# Fitting a helical minibinder to a Paenibacillus stalk domain

A phenylalanine closes the target's chain, its aromatic ring sitting at one edge of a largely hydrophobic site. The target comes from a Paenibacillus stalk domain-containing protein, and the binder was a 73-residue helical design. Every structure and outcome here is a model's prediction, untested in the laboratory.

Target sequence: MYNDKSLIYTHQPAFLGVNDLLYCPVKDLATALGAGISLKERQVVLSLKNKQTTVDLDSKDVLIQDGVVYVPVKAIVLKLGF

Starting binder: SDDDEDDREILFKLMDIIVDTFKKFVKNDKRVKKLYIKLKKIIEEYKNKKPSLKEVAALVLELVDIIEDFFSS

This is the structural model for those sequences.
């Protein structure tokens, strides 16, 4: 079952509004940033030039829906440290 | 520097993607159309100011906050 906001399929990242946060598939966010993405030990690693951050799949801030990993957009931008 | 310029371009591209996706999410809503126009104008005005990388990163966070606040209202 999808919440009504997850039904938006576009050529762009699909957004979800959950707990007043804007969520995006981590894979699509990586594509938008031009970041490399990998999975190791239940952590997703985002790599962009000299920037790197990890996302723990077991974190309460991560939503997994139909095999898609969603992350809060703001948190990822903050953690990458632009 | 060239690294900062690349990062600014990435972040402006991300902002455009976020705002365009937001518009598609709630099409035919007059409030969303007004907000979309405002956000696109803010992005363009910021581009013309030749902002620092930190200022562009702060704009991304502000833009996401505005969208999140819209859904909370």
């Amino acid at each position: 079952m999808y919440n009504d906001k997850s039904l938006i399929y576009t050529h762009q990242p699909a957004f979800l509004g959950v707990n007043d946060l804007l969520y995006c598939p981590v894979k699509d966010l990586a594509t938008a940033l031009g970041a490399g993405i990998s999975l190791k030990e239940r952590q997703v690693v985002l790599s962009l030039k000299n920037k790197q951050t990890t996302v723990d799949l077991d974190s309460k801030d991560v939503l997994i829906q139909d095999g898609v990993v969603y992350v809060p957009v703001k948190a990822i931008v903050l953690k990458l440290g632009f | 520097s060239d690294d900062d310029e690349d990062d600014r371009e990435i972040l402006f591209k991300l902002m455009d993607i976020i705002v365009d996706t937001f518009k598609k999410f709630v099409k035919n809503d007059k409030r969303v159309k007004k907000l979309y126009i405002k956000l696109k104008k803010i992005i363009e005005e910021y581009k013309n100011k030749k902002p620092s990388l930190k200022e562009v990163a702060a704009l991304v966070l502000e833009l996401v906050d505005i969208i999140e606040d819209f859904f909370s209202s």

The binder met the site with helices 1 and 3. Each step mutated the best design so far, called the parent. Mutated residues always belong to the binder, and the residues they touch belong to the target.

## Step 1: Ile18→Leu + Phe22→Tyr

In helix 1, Ile18 rested on target Phe15, which Phe22 only grazed. The model predicted impaired binding, so the parent stayed. The pose shifted, Leu18 met target Val73, and Tyr22 found no steady partner. Either mutation could have unsettled the packing around Phe15.

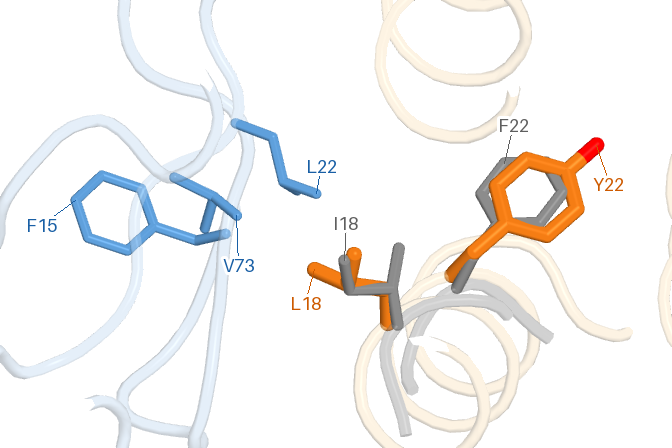
Ile18→Leu + Phe22→Tyr near target Phe15, Leu22 and Val73, with old side chains gray, new ones orange and target residues blue. Throughout, dashed lines are the polar contacts of just the one model drawn; the text follows the consensus of the predictions, so the two can differ.

## Step 2: Ile10→Glu + Lys13→Arg

Also in helix 1, Ile10 lay against target Leu33 and Leu48, while Lys13 had no lasting contact. Predicted binding was severely impaired, and the pair was dropped. The model could not place the binder confidently. A charged glutamate between leucines would probably be costly to strip of water.

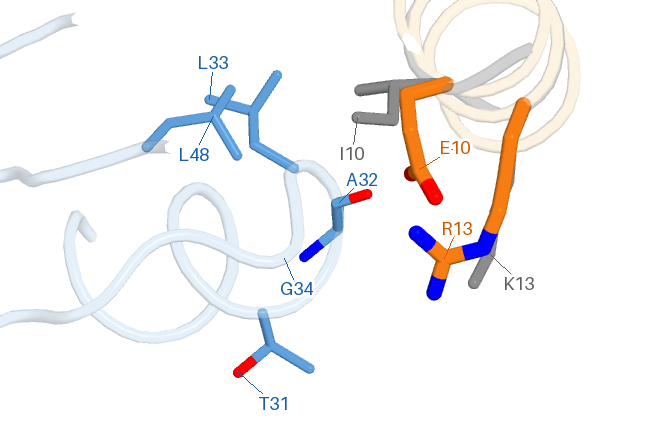
Ile10→Glu + Lys13→Arg laid onto the parent's pose, near target Ala32, Leu33 and Leu48.

## Step 3: Lys13→Arg

This time the unengaged Lys13 was changed alone. The predicted outcome was a gain of affinity, making this the new parent. Arg13 hydrogen-bonded to the backbone of target Ala32, plausibly because its broad guanidinium group reaches a carbonyl more readily than lysine's amine. This pointed to Glu10 as the problem in step 2.

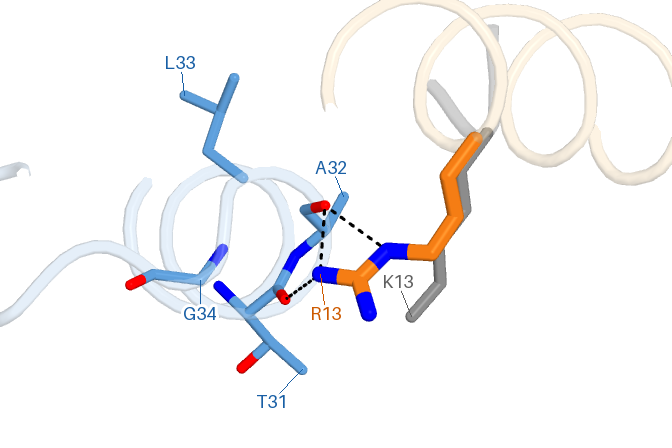
Lys13→Arg beside target Thr31, Ala32, Leu33 and Gly34.

## Step 4: Ile10→Thr + Leu14→Ile + Ala57→Pro

Ile10 covered target Leu33 and Leu48, and Leu14 brushed Leu29, Ala32, Leu33 and Val77. In helix 3, Ala57 touched target Phe82. Computed affinity declined steeply, and the parent was retained. No reliable pose emerged. Threonine offers less hydrophobic surface and proline can distort a helix, but the causes could not be separated.

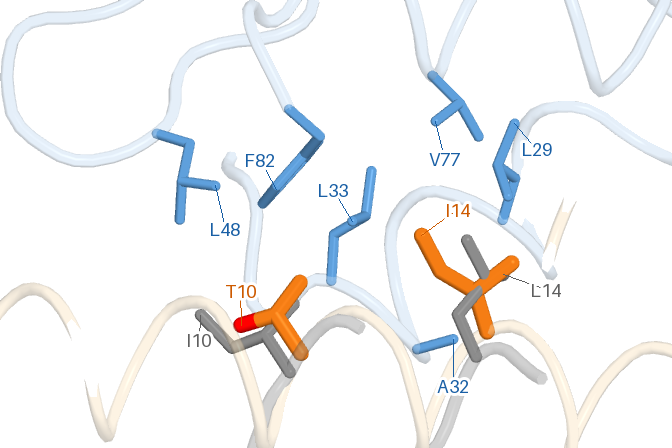
Leu14→Ile and Ile10→Thr near target Leu29, Leu33, Leu48 and Phe82.

## Step 5: Leu14→Val

Leu14 sat loosely over target Leu29, Ala32, Leu33 and Val77. The mutation produced weaker predicted binding and was set aside. Val14 nestled against Leu29, Ala32 and Leu33, but binder Ile18 and Thr21 lost target Phe15. In this parent, a closer local fit apparently cost packing farther along the helix.

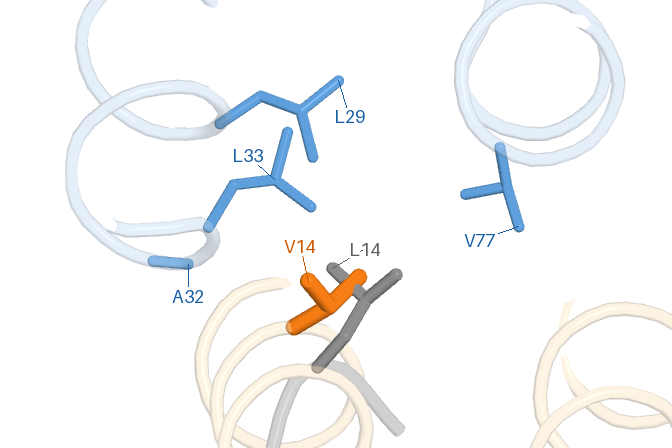
Leu14→Val among target Leu29, Ala32, Leu33 and Val77.

## Step 6: Ile17→Leu + Thr21→Gln + Phe71→Leu

Ile17 and Thr21 in helix 1 touched target Ala32 and Phe15, respectively, and Phe71 in helix 3 touched Leu22. The model indicated improved binding, and all three were carried forward.

Leu17 spread across target Asp28, Leu29 and Ala32, while Leu71 moved to Leu16. Gln21 lay against Pro13 and Ala14, hydrogen-bonding to Asp28 and the Ala14 backbone. Its longer, polar side chain seemed suited to this rim, though no mutation could be credited alone.

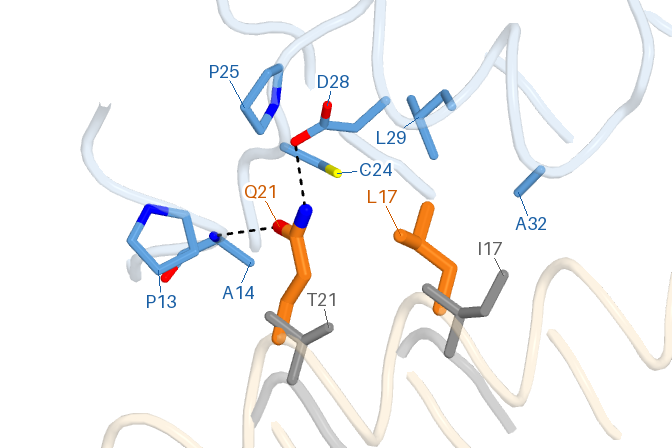
Thr21→Gln and Ile17→Leu near target Pro13, Ala14, Asp28, Leu29 and Ala32.

## Step 7: Gln21→Val + Glu68→Ile

Gln21 held its new hydrogen bonds. Glu68, in helix 3, contacted target Leu16, Leu21 and Leu22, hydrogen-bonded to the Leu22 backbone and formed a salt bridge with Lys74. Modelled binding was badly impaired, leaving the parent in place. Val21 touched Phe15, and Ile68 touched Asp20, Leu21 and Leu22. Neither side chain can hydrogen-bond, and packing probably could not replace the polar links.

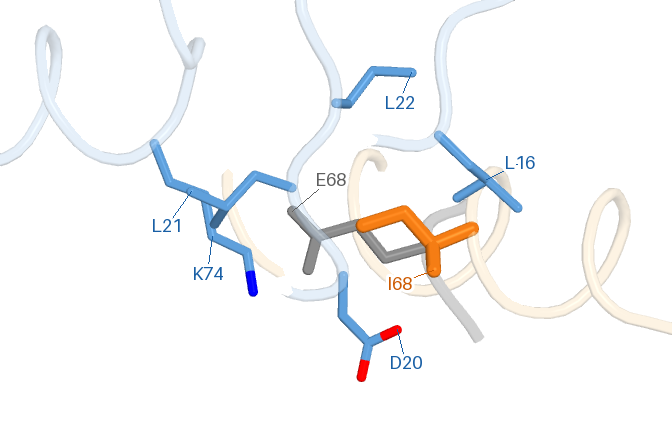
Glu68→Ile near target Asp20, Leu21, Leu22 and Lys74.

## Step 8: Leu14→Val + Val60→Phe

Leu14 still only skimmed the patch around target Leu29, while Val60 in helix 3 rested on Val77. The prediction was a gain of affinity, and the pair entered the parent.

Val14 again fitted against target Leu29, Ala32 and Leu33, and Phe60 spanned Val73, Lys74 and Val77. Binder Ile18 and Gln21 picked up target Phe15. Since valine alone had hurt an earlier parent, the large ring may have filled space that the smaller residue left open.

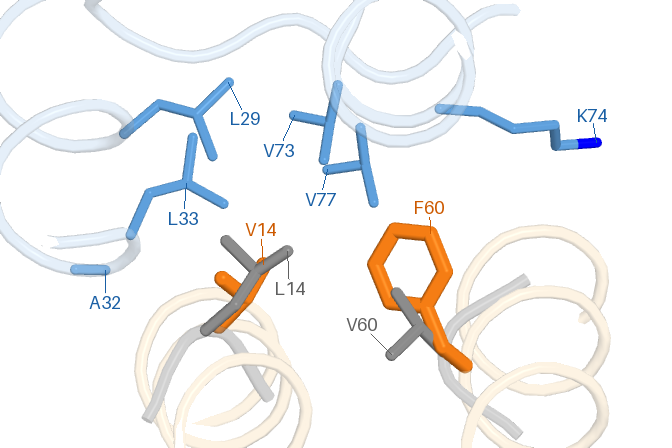
Leu14→Val + Val60→Phe near target Leu29, Ala32, Leu33, Val73, Lys74 and Val77.

## Step 9: Leu11→Ile

Leu11, in helix 1, leaned on the target's terminal Phe82. Expected affinity declined, so leucine stayed. Ile11 kept that contact, and binder Asp6 and Asp7 even gained salt bridges to target Lys49 and Lys51. The contacts did not explain the loss, although isoleucine's branching is generally less favorable in a helix.

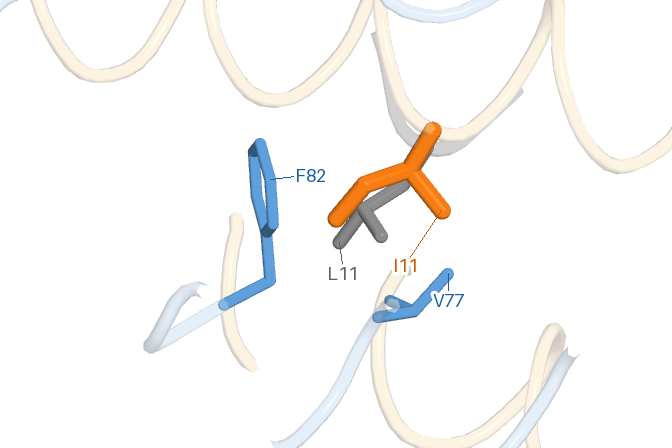
Leu11→Ile beside target Val77 and Phe82.

## Step 10: Ile10→Gln + Arg13→Ile + Glu68→Gln

Ile10 touched target Leu33, Leu48 and Phe82. Arg13 bonded to the backbone of Ala32 and Leu33, and Glu68 bridged the Leu22 backbone and Lys74. Together the mutations produced much weaker predicted binding and were discarded.

The pose moved. Gln10 reached only target Ala32 and Leu33, Ile13 touched Ala32 without hydrogen bonds, and Gln68 kept its backbone bond but lost the salt bridge. Any of these losses could have contributed.

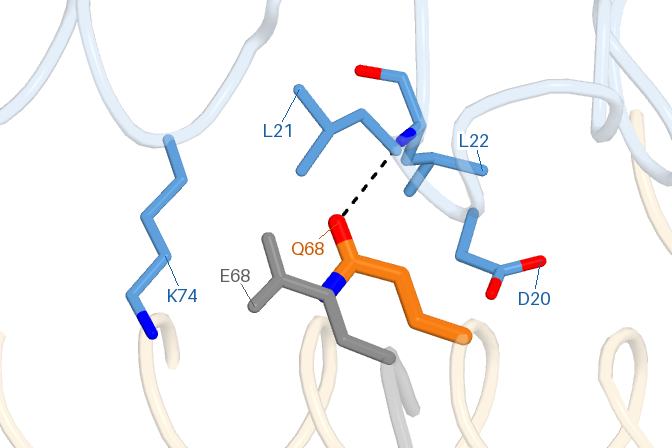
Glu68→Gln near target Asp20, Leu21, Leu22 and Lys74.

## Step 11: Arg8→Lys + Phe25→Tyr

In helix 1, Arg8 had no regular partner and Phe25 lightly touched target Phe15. The model showed essentially unaltered binding, and the parent stood. Lys8 stayed unengaged, while Tyr25 met target Ile8, Pro13 and Phe15. That gain may have been offset as binder Ile10 left target Leu48 and binder Glu68 lost its salt bridge.

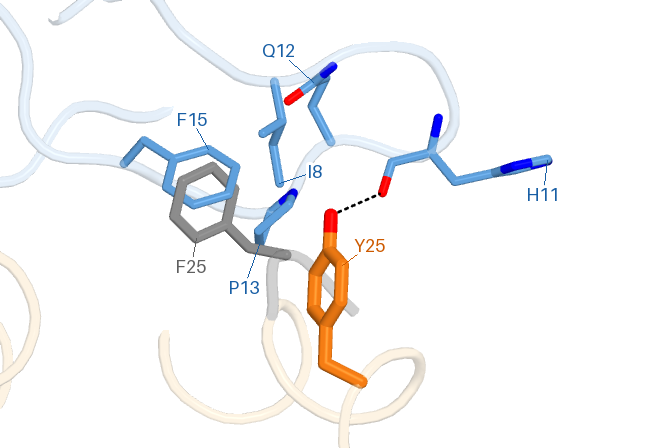
Phe25→Tyr near target Ile8, Pro13 and Phe15, with the old binder laid onto the new pose.

## Step 12: Val14→Leu + Phe60→Asp

Val14 sat on target Leu29, Ala32 and Leu33, and Phe60 on Val73, Lys74 and Val77. Predicted binding was impaired, and neither mutation was kept. In a shifted pose, Leu14 held only Leu33 and Asp60 scarcely reached Val77. A short, charged side chain was probably a poor cover for the target's valines.

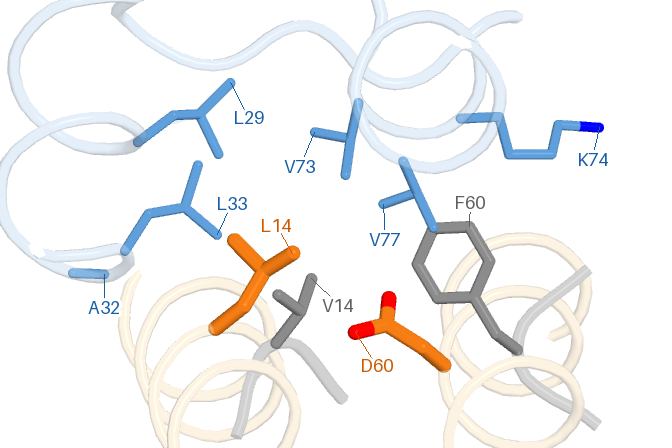
Val14→Leu + Phe60→Asp near target Leu29, Leu33, Val73 and Val77.

## Step 13: Leu11→Ala + Phe25→Leu + Asp65→Phe

Leu11 contacted target Phe82, Phe25 grazed Phe15, and Asp65 in helix 3 paired with Lys74. The predicted outcome was a large loss of affinity, so the parent remained. The binder had no dependable pose. Shrinking hydrophobic side chains while removing a salt bridge may have been too much at once.

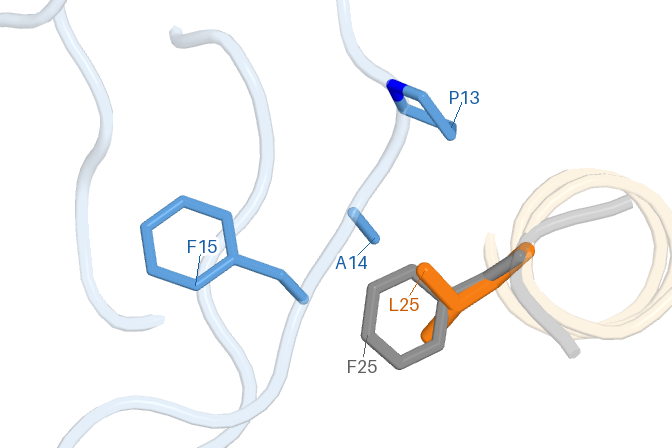
Phe25→Leu near target Pro13, Ala14 and Phe15.

## Step 14: Phe60→Gln

Phe60 lay across target Val73, Lys74 and Val77. Computed affinity fell sharply, and phenylalanine was retained. Gln60 hardly touched the valines, and binder Ile18 lost target Phe15 and Leu22. This single mutation suggested that, with Val14 present, the interface depended on hydrophobic bulk at position 60.

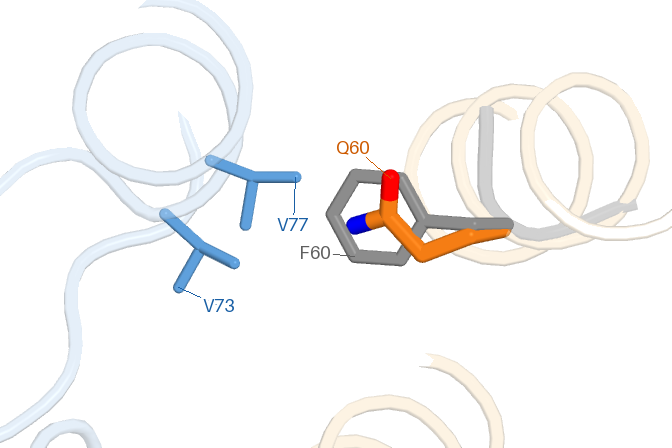
Phe60→Gln beside target Val73 and Val77, with the old binder laid onto the new pose.

## Step 15: Lys24→Pro

Lys24, in helix 1, made no sustained contact with the target. The mutation produced tighter predicted binding and became part of the parent. Pro24 made no steady contact either, but binder Leu17 gained target Leu29, and binder Leu71 gained Phe15 and Leu16, while some other contacts lapsed. Proline may have acted indirectly by reshaping the backbone, though the contacts left the cause unclear.

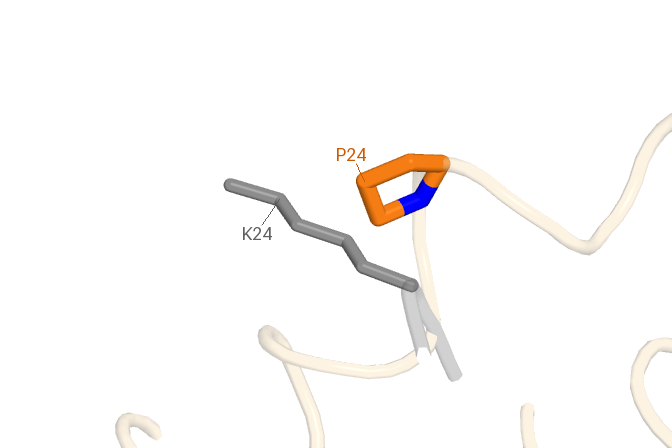
Lys24→Pro, with no target residue close enough to be drawn.

## Step 16: Leu11→Ile + Arg13→Tyr + Leu17→Ala

Leu11 touched target Phe82, Arg13 bonded to the Ala32 backbone, and Leu17 covered Asp28, Leu29 and Ala32. The model predicted greatly impaired binding, and the set was dropped. No convincing pose was found. Ile11 had already been unfavorable alone, and losing the guanidinium and the leucine's reach likely compounded that.

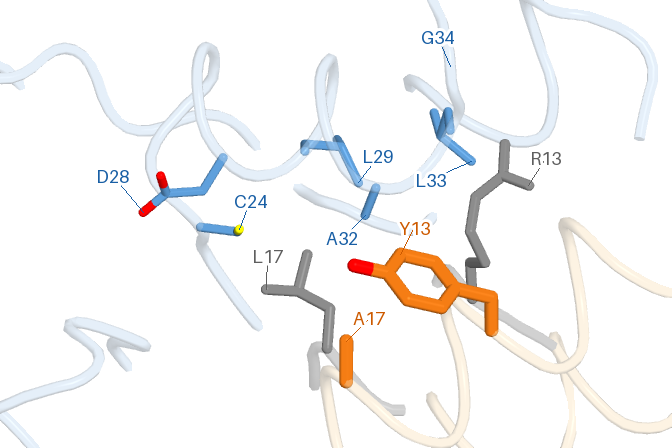
Arg13→Tyr and Leu17→Ala near target Asp28, Leu29, Ala32 and Leu33.

## Step 17: Asp6→Glu + Leu71→Ala

Asp6, early in helix 1, just reached target Lys49, and Leu71 lay against Phe15 and Leu16. Modelled binding was improved, and both mutations were kept.

Glu6 remained marginal, and Ala71 still touched target Leu16. Binder Phe22 now met Leu16 too, while binder Gln21 reached target Cys24 and hydrogen-bonded to the Tyr23 backbone. The smaller alanine may have let its neighbors settle closer, but it was never tested alone.

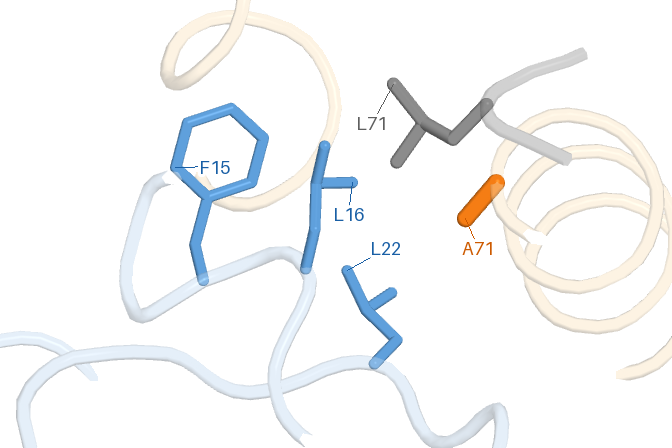
Leu71→Ala beside target Phe15, Leu16 and Leu22.

## The resulting design

The step 17 design was the best overall, predicted to bind far better than the start and with a confidently modelled interface. It carried Asp6→Glu + Lys13→Arg + Leu14→Val + Ile17→Leu + Thr21→Gln + Lys24→Pro + Val60→Phe + Phe71→Ala.

Final binder: SDDDEEDREILFRVMDLIVDQFKPFVKNDKRVKKLYIKLKKIIEEYKNKKPSLKEVAALFLELVDIIEDFASS

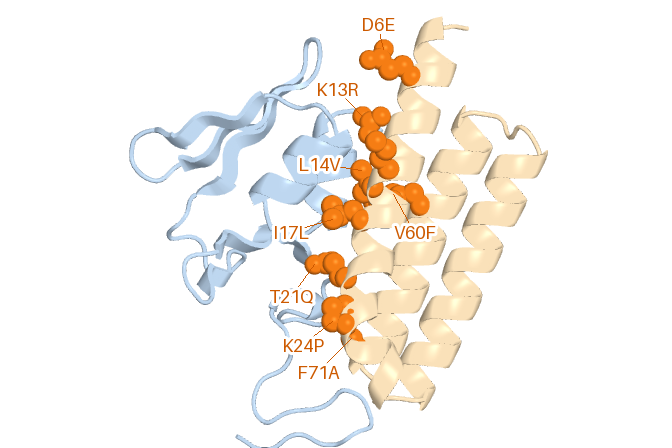
The whole final complex, with the target pale blue, the binder pale orange and side chains that differ from the start as orange spheres.

## What this target wants

The predictions favored a closely fitted hydrophobic center. Binder Ile10 and Leu11 covered target Phe82, with Ile10 also on Leu33. Binder Val14 and Leu17 sat over target Leu29, and binder Phe60 covered target Val73 and Val77. Valine at 14 was favorable only alongside that ring. Binder Ile18, Val64 and Ile67 gathered around target Leu22, and the rings of binder Phe22 and Phe25 met target Phe15.

Around this center, the models favored polar side chains that reach the target's backbone: binder Arg13 to Ala32, Gln21 to Tyr23 and Glu68 to Leu22. Binder Asp7 and Asp65 paired with target Lys49 and Lys74. At the margins, proline suited binder position 24, and alanine was enough at 71.

The predictions argued against polar residues at binder position 60 and isoleucine at 11. Less directly, because other mutations came along, they disfavored polar residues at 10 and hydrophobic replacements for the hydrogen-bonding side chains at 13, 21 and 68.